User: The target is 4-carboxymuconolactone decarboxylase from Gammaproteobacteria.

Target sequence: MKTRRQRGEEIRREVMSDPFVDRALNNSNDFDAPLQELVMETAWGTVWDRDDLPRATRSLVTIAMLAAMKCSNELKGHVRGALRNGCSVEEIRGVLLHAVPYIGAPASLEAFRSAREVIEEFEKAQQADAE

Starting minibinder: QRPNRYFSKISAEELKRAFRRQLRAQGLPTEDIDYSDPRILKAFSRAVRVLIFDAYLEAKSKGGGGSSSSAYDDDDKNYITI

Structure prediction before any mutation:
Amino acid sequence: MKTRRQRGEEIRREVMSDPFVDRALNNSNDFDAPLQELVMETAWGTVWDRDDLPRATRSLVTIAMLAAMKCSNELKGHVRGALRNGCSVEEIRGVLLHAVPYIGAPASLEAFRSAREVIEEFEKAQQADAE
Amino acid sequence: QRPNRYFSKISAEELKRAFRRQLRAQGLPTEDIDYSDPRILKAFSRAVRVLIFDAYLEAKSKGGGGSSSSAYDDDDKNYITI
């Protein structure tokens, strides 16, 4: 039986990618390592492991909250995770548009800039021709 | 349509794993799959697009993503995440 820590890392790697998780763990030091362990167990190993929402839905909820909090670095990471985790570009745009009347234009503009950066790279990758 | 340059780097095993991940992400069954369900075809298409994106990001990182526009990579190196 897997611990919450083991399950959390497994889910986090599925959603956010192995390189992302490797960087997060390798870049932590004694000051912030306990936060990484807490996040792994409580967010990824507990909340993300629940069956009441599909993982793709959880990514969209996370994007909305990060947009509201103006956490641009986290938002870029989770837009990438959302694309990897079954969300479409259309769904991501829909969530961000839905948020506008609730969080206002300035927060929405910031969120759109961050998401656009990731989405443009995603679309560029899809359109790259063989050489 | 021209073939995507990153698609050739994708193994059948990676595609199967990514397809299963997409099914789980949408809350769809990973066994006894009804291939007439349009959500299954979408999951497969998404799996391909995700793997292309992963390969693109890997190539960009190895190519020395030292361009200033890549705060994305620098943010990942120095970022404590949730």

All structures and binding outcomes here are computed predictions, not laboratory measurements.

For the K77P variant, which way does binding to the target change, if at all?

Reply: Predicted binding shows no real change. The binder's K77 sits in a loop with no steady hold on the target, and proline only grazes the target's N27. Neither residue seems to contribute much, so the starting design remains the reference for comparison.

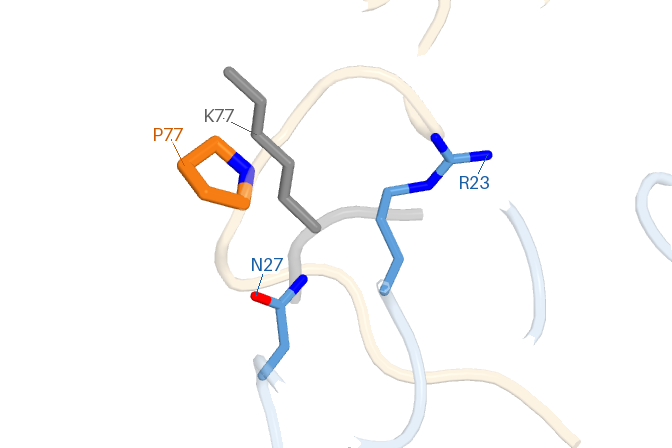
K77P beside the target's R23 and N27, with the old side chain in gray, the new one in orange and target residues in blue. The close-ups each come from a single predicted structure, whose polar contacts are dashed; the text goes by what most predictions agree on, which may be fewer bonds.

User: Would Q22F, D54E and Y79S together be a step backward?

Reply: No, a predicted step forward, and this variant becomes the reference. In the binder's first helix, Q22 hydrogen-bonds to the backbone of the target's R84 and G86, whereas phenylalanine lies against those two and N85. In the second helix, D54E keeps the salt bridge to the target's R84 with a longer side chain. Y79S removes faint loop contacts with the target's A24 and E74.

The binder's R21 also shifts from the target's E14 to R84, while its R24 and Q26 each lose a polar contact. Added packing or a better-placed carboxylate could explain the gain, but no single mutation can be credited.

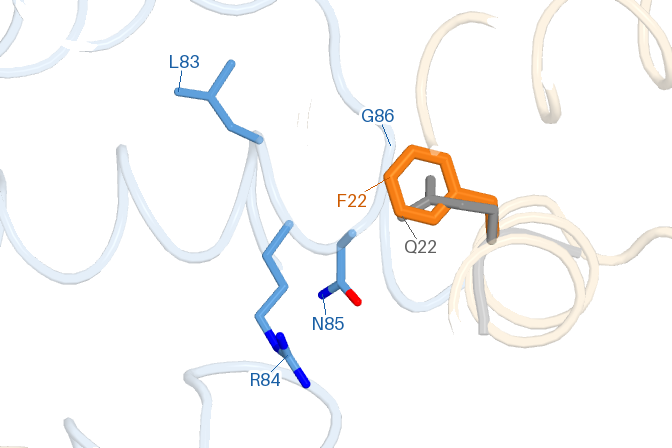
Q22F with the target's L83, R84, N85 and G86.

User: Tell me plainly whether D74F with K77P helps or harms binding.

Reply: Neither, really, according to the prediction. The binder's loop residue D74 has no stable partner, while phenylalanine rests against the target's R80 and V118. Position 77 brushes the target's N27 either way. The extra packing brings no clear benefit, and the reference stays.

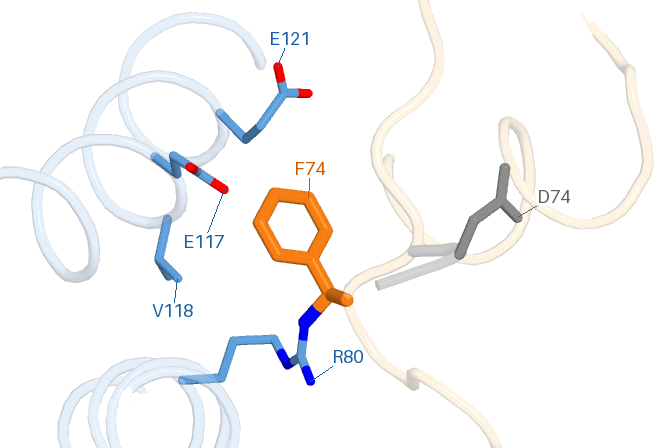
D74F near the target's R80 and V118, with the old binder laid onto the new pose.

User: Can I order F22M with I82V without worrying about losing binding?

Reply: Yes, binding is expected to improve, and both mutations join the reference. Methionine at binder position 22 keeps the packing against the target's N85 and G86 but gives up R84. At the binder's tip, valine lightly touches the target's V39, W44 and H78, as isoleucine does, and adds E74. The binder's R21 regains the target's E14, and its R46 moves from the target's S88 and E91 to G86. These small exchanges do not clearly explain the improvement.

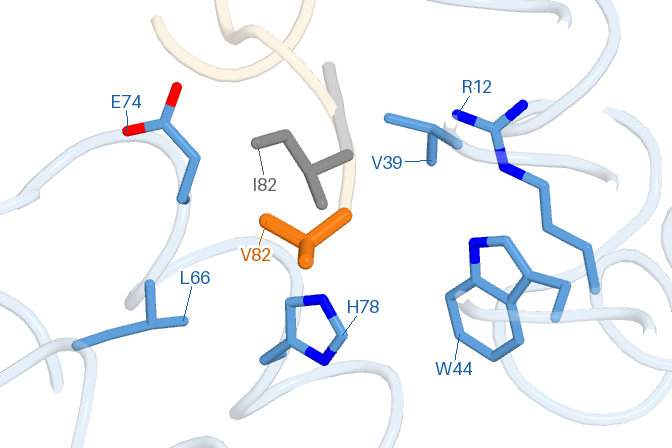
I82V among the target's V39, W44, E74 and H78.

User: In what direction, if any, would N4S with D76N move binding?

Reply: Modelled binding stays put, and so does the reference. The binder's N4 hydrogen-bonds to the target backbone at A125, Q126 and A128, while serine only skims D129. D76N removes a salt bridge to the target's R80. The binder's Y6 and F7 form new backbone hydrogen bonds to the target's D129, which may offset these loop losses.

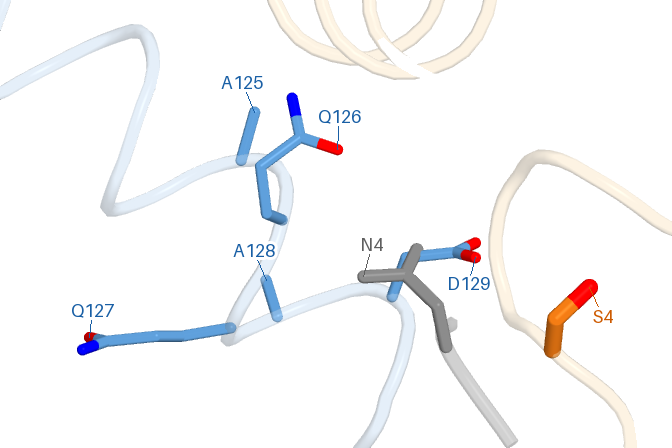
N4S alongside target residues A125 to D129.

User: For the variant with F53K and D76W, what is the direction of any change?

Reply: Sharply downward: predicted binding deteriorates badly, and the reference is kept. The binder's F53, in the second helix, nestles against the target's R80, V118, E121 and F122, and its D76 pairs with the target's R80. The variant cannot be placed reliably, so its contacts are unknown. Since D76N is tolerated, the likelier cause is swapping a well-packed aromatic ring for a charge, though the bulky tryptophan may contribute.

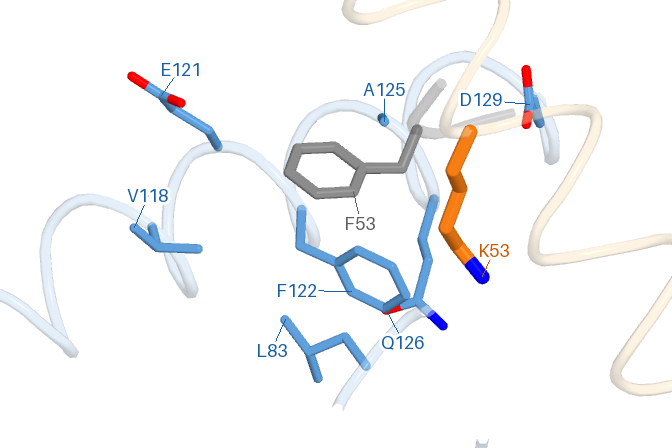
F53K with target residues including V118, E121 and F122.

User: Would V50Q set this binder back?

Reply: Yes, computed binding worsens, so the reference keeps valine. The binder's V50, in the second helix, presses against the target's R84, and glutamine does too. The contacts alone do not explain the drop. Possibly a compact nonpolar side chain suits this spot better than an amide, which is costly to shield from water without a hydrogen-bond partner.

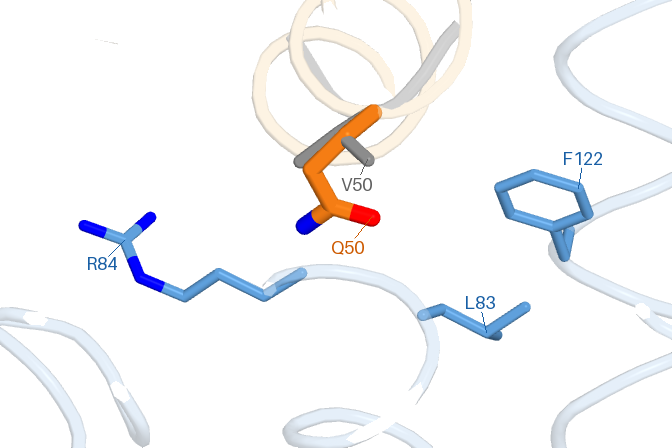
V50Q next to the target's L83, R84 and F122.

User: Plainly, does combining K77P, I80L and T81G help or harm?

Reply: Neither, in the prediction, and the reference is unchanged. In the binder's tail, P77 just reaches the target's N27, and L80 takes over isoleucine's packing against the target's L35. T81G loses a hydrogen bond to the target's R12 and contact with F20, while the binder's V82 gains a backbone hydrogen bond to the target's H78. The tail's contacts appear easy to exchange.

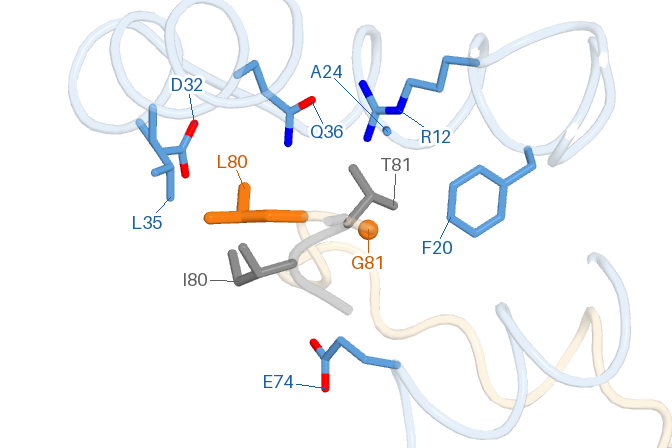
T81G and I80L with the target's R12, F20 and L35.

User: Can I order E54D with K77M and count on keeping binding?

Reply: No, binding is predicted to drop, so neither is carried forward. Aspartate at binder position 54 still forms a salt bridge with the target's R84, and position 77 has no lasting contact before or after. However, the binder's R21 and R49 lose their packing against the target's R84 and F122, respectively. With position 77 tolerant so far, the shorter acid is the likelier cause, perhaps because it reaches its partner less comfortably.

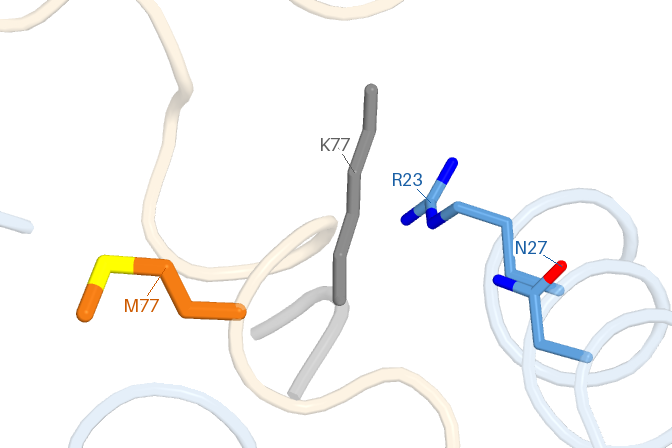
K77M near the target's R23 and N27.

User: Which way, if any, would K77L move binding?

Reply: In no direction; computed binding holds level and the reference stands. Leucine settles against the target's R23 and N27, where the binder's lysine has no steady contact. Again, added packing from this loop seems to count for little.

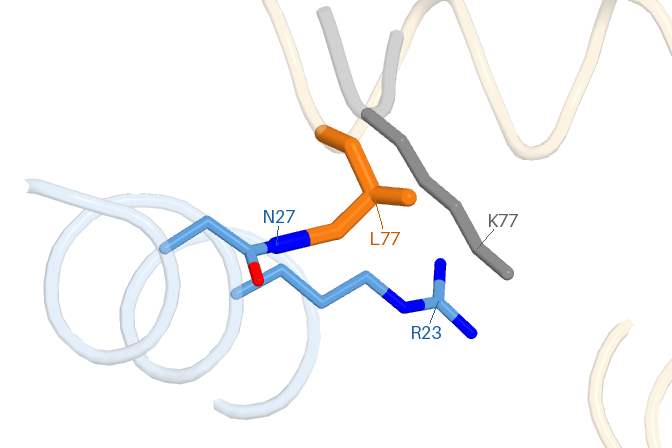
K77L with the target's R23 and N27.

User: For R49A with E54L, indicate the direction of any change in binding.

Reply: Downward, by a large predicted margin, so the reference stays. Both positions lie in the binder's second helix. R49A retains contact with the target's F122 and a backbone hydrogen bond to Q126, but loses its packing against Q126. E54L replaces the salt bridge to the target's R84 with a glancing touch. Leucine cannot balance that charge and alanine covers less surface, so either or both may be responsible.

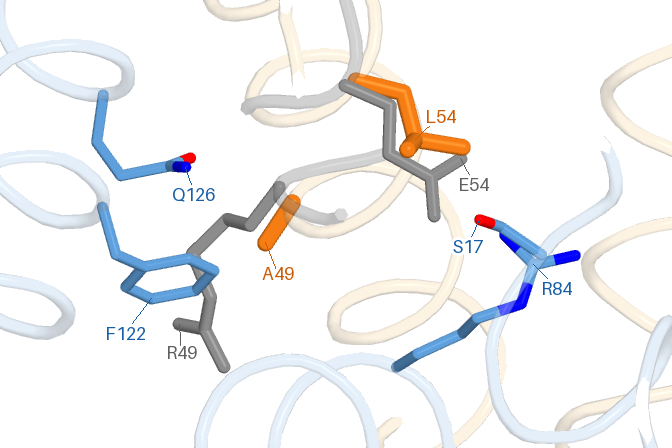
R49A and E54L with the target's R84, F122 and Q126.

User: Would D75Q be a step backward?

Reply: No, the prediction is more like standing still, and the reference remains. The binder's loop residue D75 forms a salt bridge with the target's K76 but also sits near the target's negative E117. Glutamine only brushes the target's N73 and K76. Losing an attraction and a repulsion together may roughly cancel out.

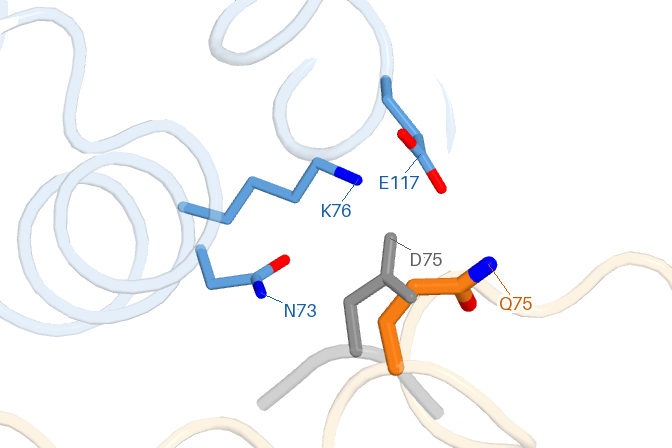
D75Q beside the target's N73, K76 and E117.

User: Tell me plainly whether R24S, K60V and V82Q together help or harm.

Reply: Neither, really: modelled binding is similar, and the reference is retained. R24S, in the binder's first helix, removes a salt bridge to the target's E14 along with a like charge near the target's R55. K60V, in the second, removes a salt bridge to the target's E121, and V82Q loses the tip's faint contacts. These interactions look dispensable, although relieved repulsion could mask a cost.

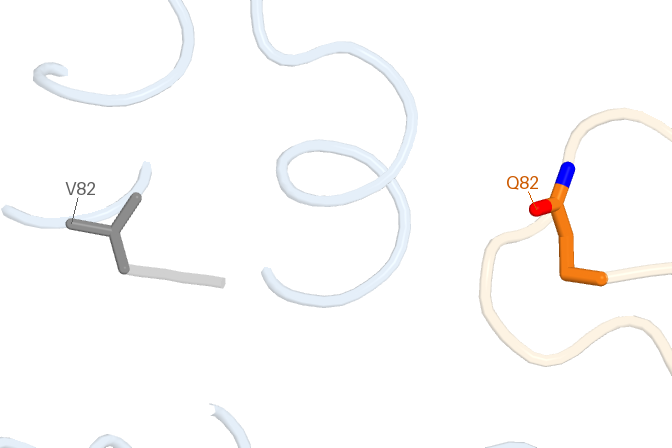
V82Q with the old binder laid onto the new pose and no target residue close enough to draw.

User: Can I order I52V, D76P and K77R together without fear of losing binding?

Reply: Yes, binding is expected to hold steady, though the reference does not change. Valine at position 52 of the binder's second helix preserves isoleucine's contacts with the target's A125 and Q126, suggesting that a smaller nonpolar group suffices. D76P gives up the salt bridge to the target's R80, and arginine at binder position 77, like lysine, finds no regular partner.

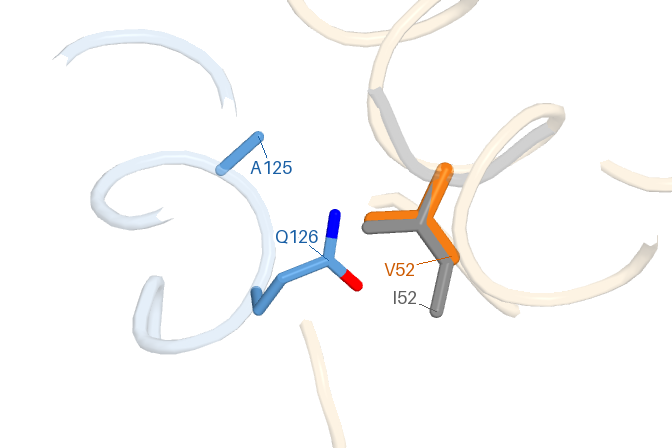
I52V against the target's A125 and Q126.

User: In what direction, if any, would E54Q move binding?

Reply: Downward, in the prediction, so the reference keeps E54. Glutamine is about the same size as glutamate but neutral, and the salt bridge to the target's R84 becomes a hydrogen bond. This lone mutation points to the negative charge as important. The variants with aspartate and leucine fit a preference for both charge and reach.

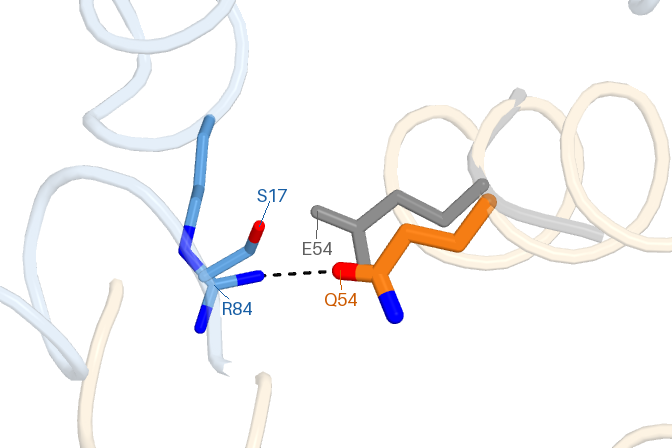
E54Q with the target's S17 and R84.

User: For the Q26R variant, which way does binding go, if it changes?

Reply: Upward: predicted binding improves, and this becomes the reference. Q26, in the binder's first helix, hydrogen-bonds to the backbone of the target's G86. Arginine keeps that bond, lies against G86 and adds a salt bridge to the target's E91, so its length and positive charge plausibly supply the gain. Farther away, the binder's N4 releases the target backbone, while its Y6 and F7 engage the target's D129.

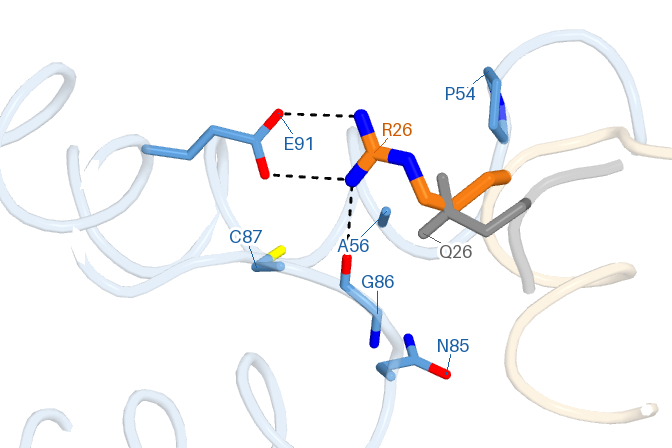
Q26R with target residues including N85, G86 and E91.

User: Would R21H with K60R be a step backward?

Reply: Yes, modelled binding worsens, and the reference stays. The binder's R21, in the first helix, leans on the target's R84 despite their like charges and hydrogen-bonds to its backbone. Histidine keeps the bond but loses that packing, instead touching the target's E14 and hydrogen-bonding to N85. K60R preserves the salt bridge to the target's E121. The binder's R5 and Y6 also let go of the target's D129 as N4 reattaches. The lost packing may matter, but the two mutations cannot be separated.

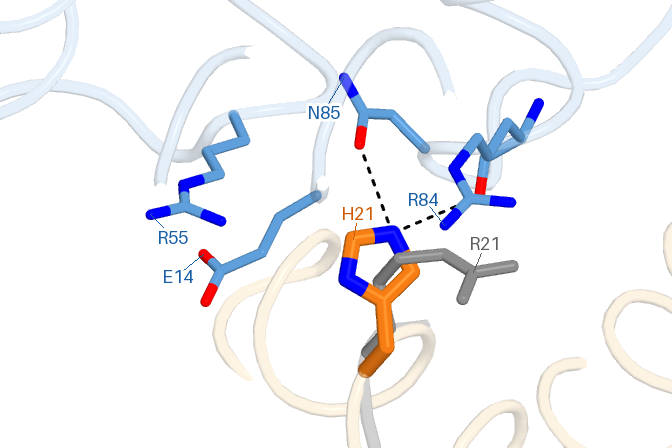
R21H among the target's E14, R55, R84 and N85.

User: Which design is best overall?

Reply: The Q26R variant, which carries Q22M, Q26R, D54E, Y79S and I82V relative to the start. It is predicted to bind far better than the starting design, with a confidently modelled interface.

Its sequence: QRPNRYFSKISAEELKRAFRRMLRARGLPTEDIDYSDPRILKAFSRAVRVLIFEAYLEAKSKGGGGSSSSAYDDDDKNSITV

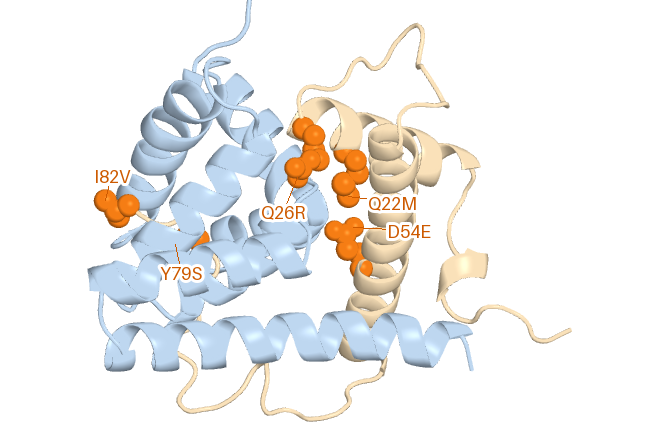
The whole final complex, with the target in pale blue, the binder in pale orange and side chains that differ from the start as orange spheres.

User: What does this target want from a binder?

Reply: The predictions favor two helices covering the target's R80 to E91 and E121 to D129. On the binder's second helix, they favor glutamate at 54 to pair with the target's R84, a compact nonpolar residue at 50, and probably an aromatic ring at 53. The binder's R49, I52 and Y56 extend the packing, with valine tolerated at 52.

On the first helix, they favor arginine at 26, reaching the target's G86 backbone and E91. Arginine at 21 and methionine at 22 lie against the target's R84, though their support comes from combined mutations.

The predictions argue against glutamine at binder position 50 or 54 and, less directly, against aspartate or leucine at 54, lysine at 53, alanine at 49 and histidine at 21. Extra packing from binder positions 74 and 77 brings no predicted gain, so the helices deserve attention first.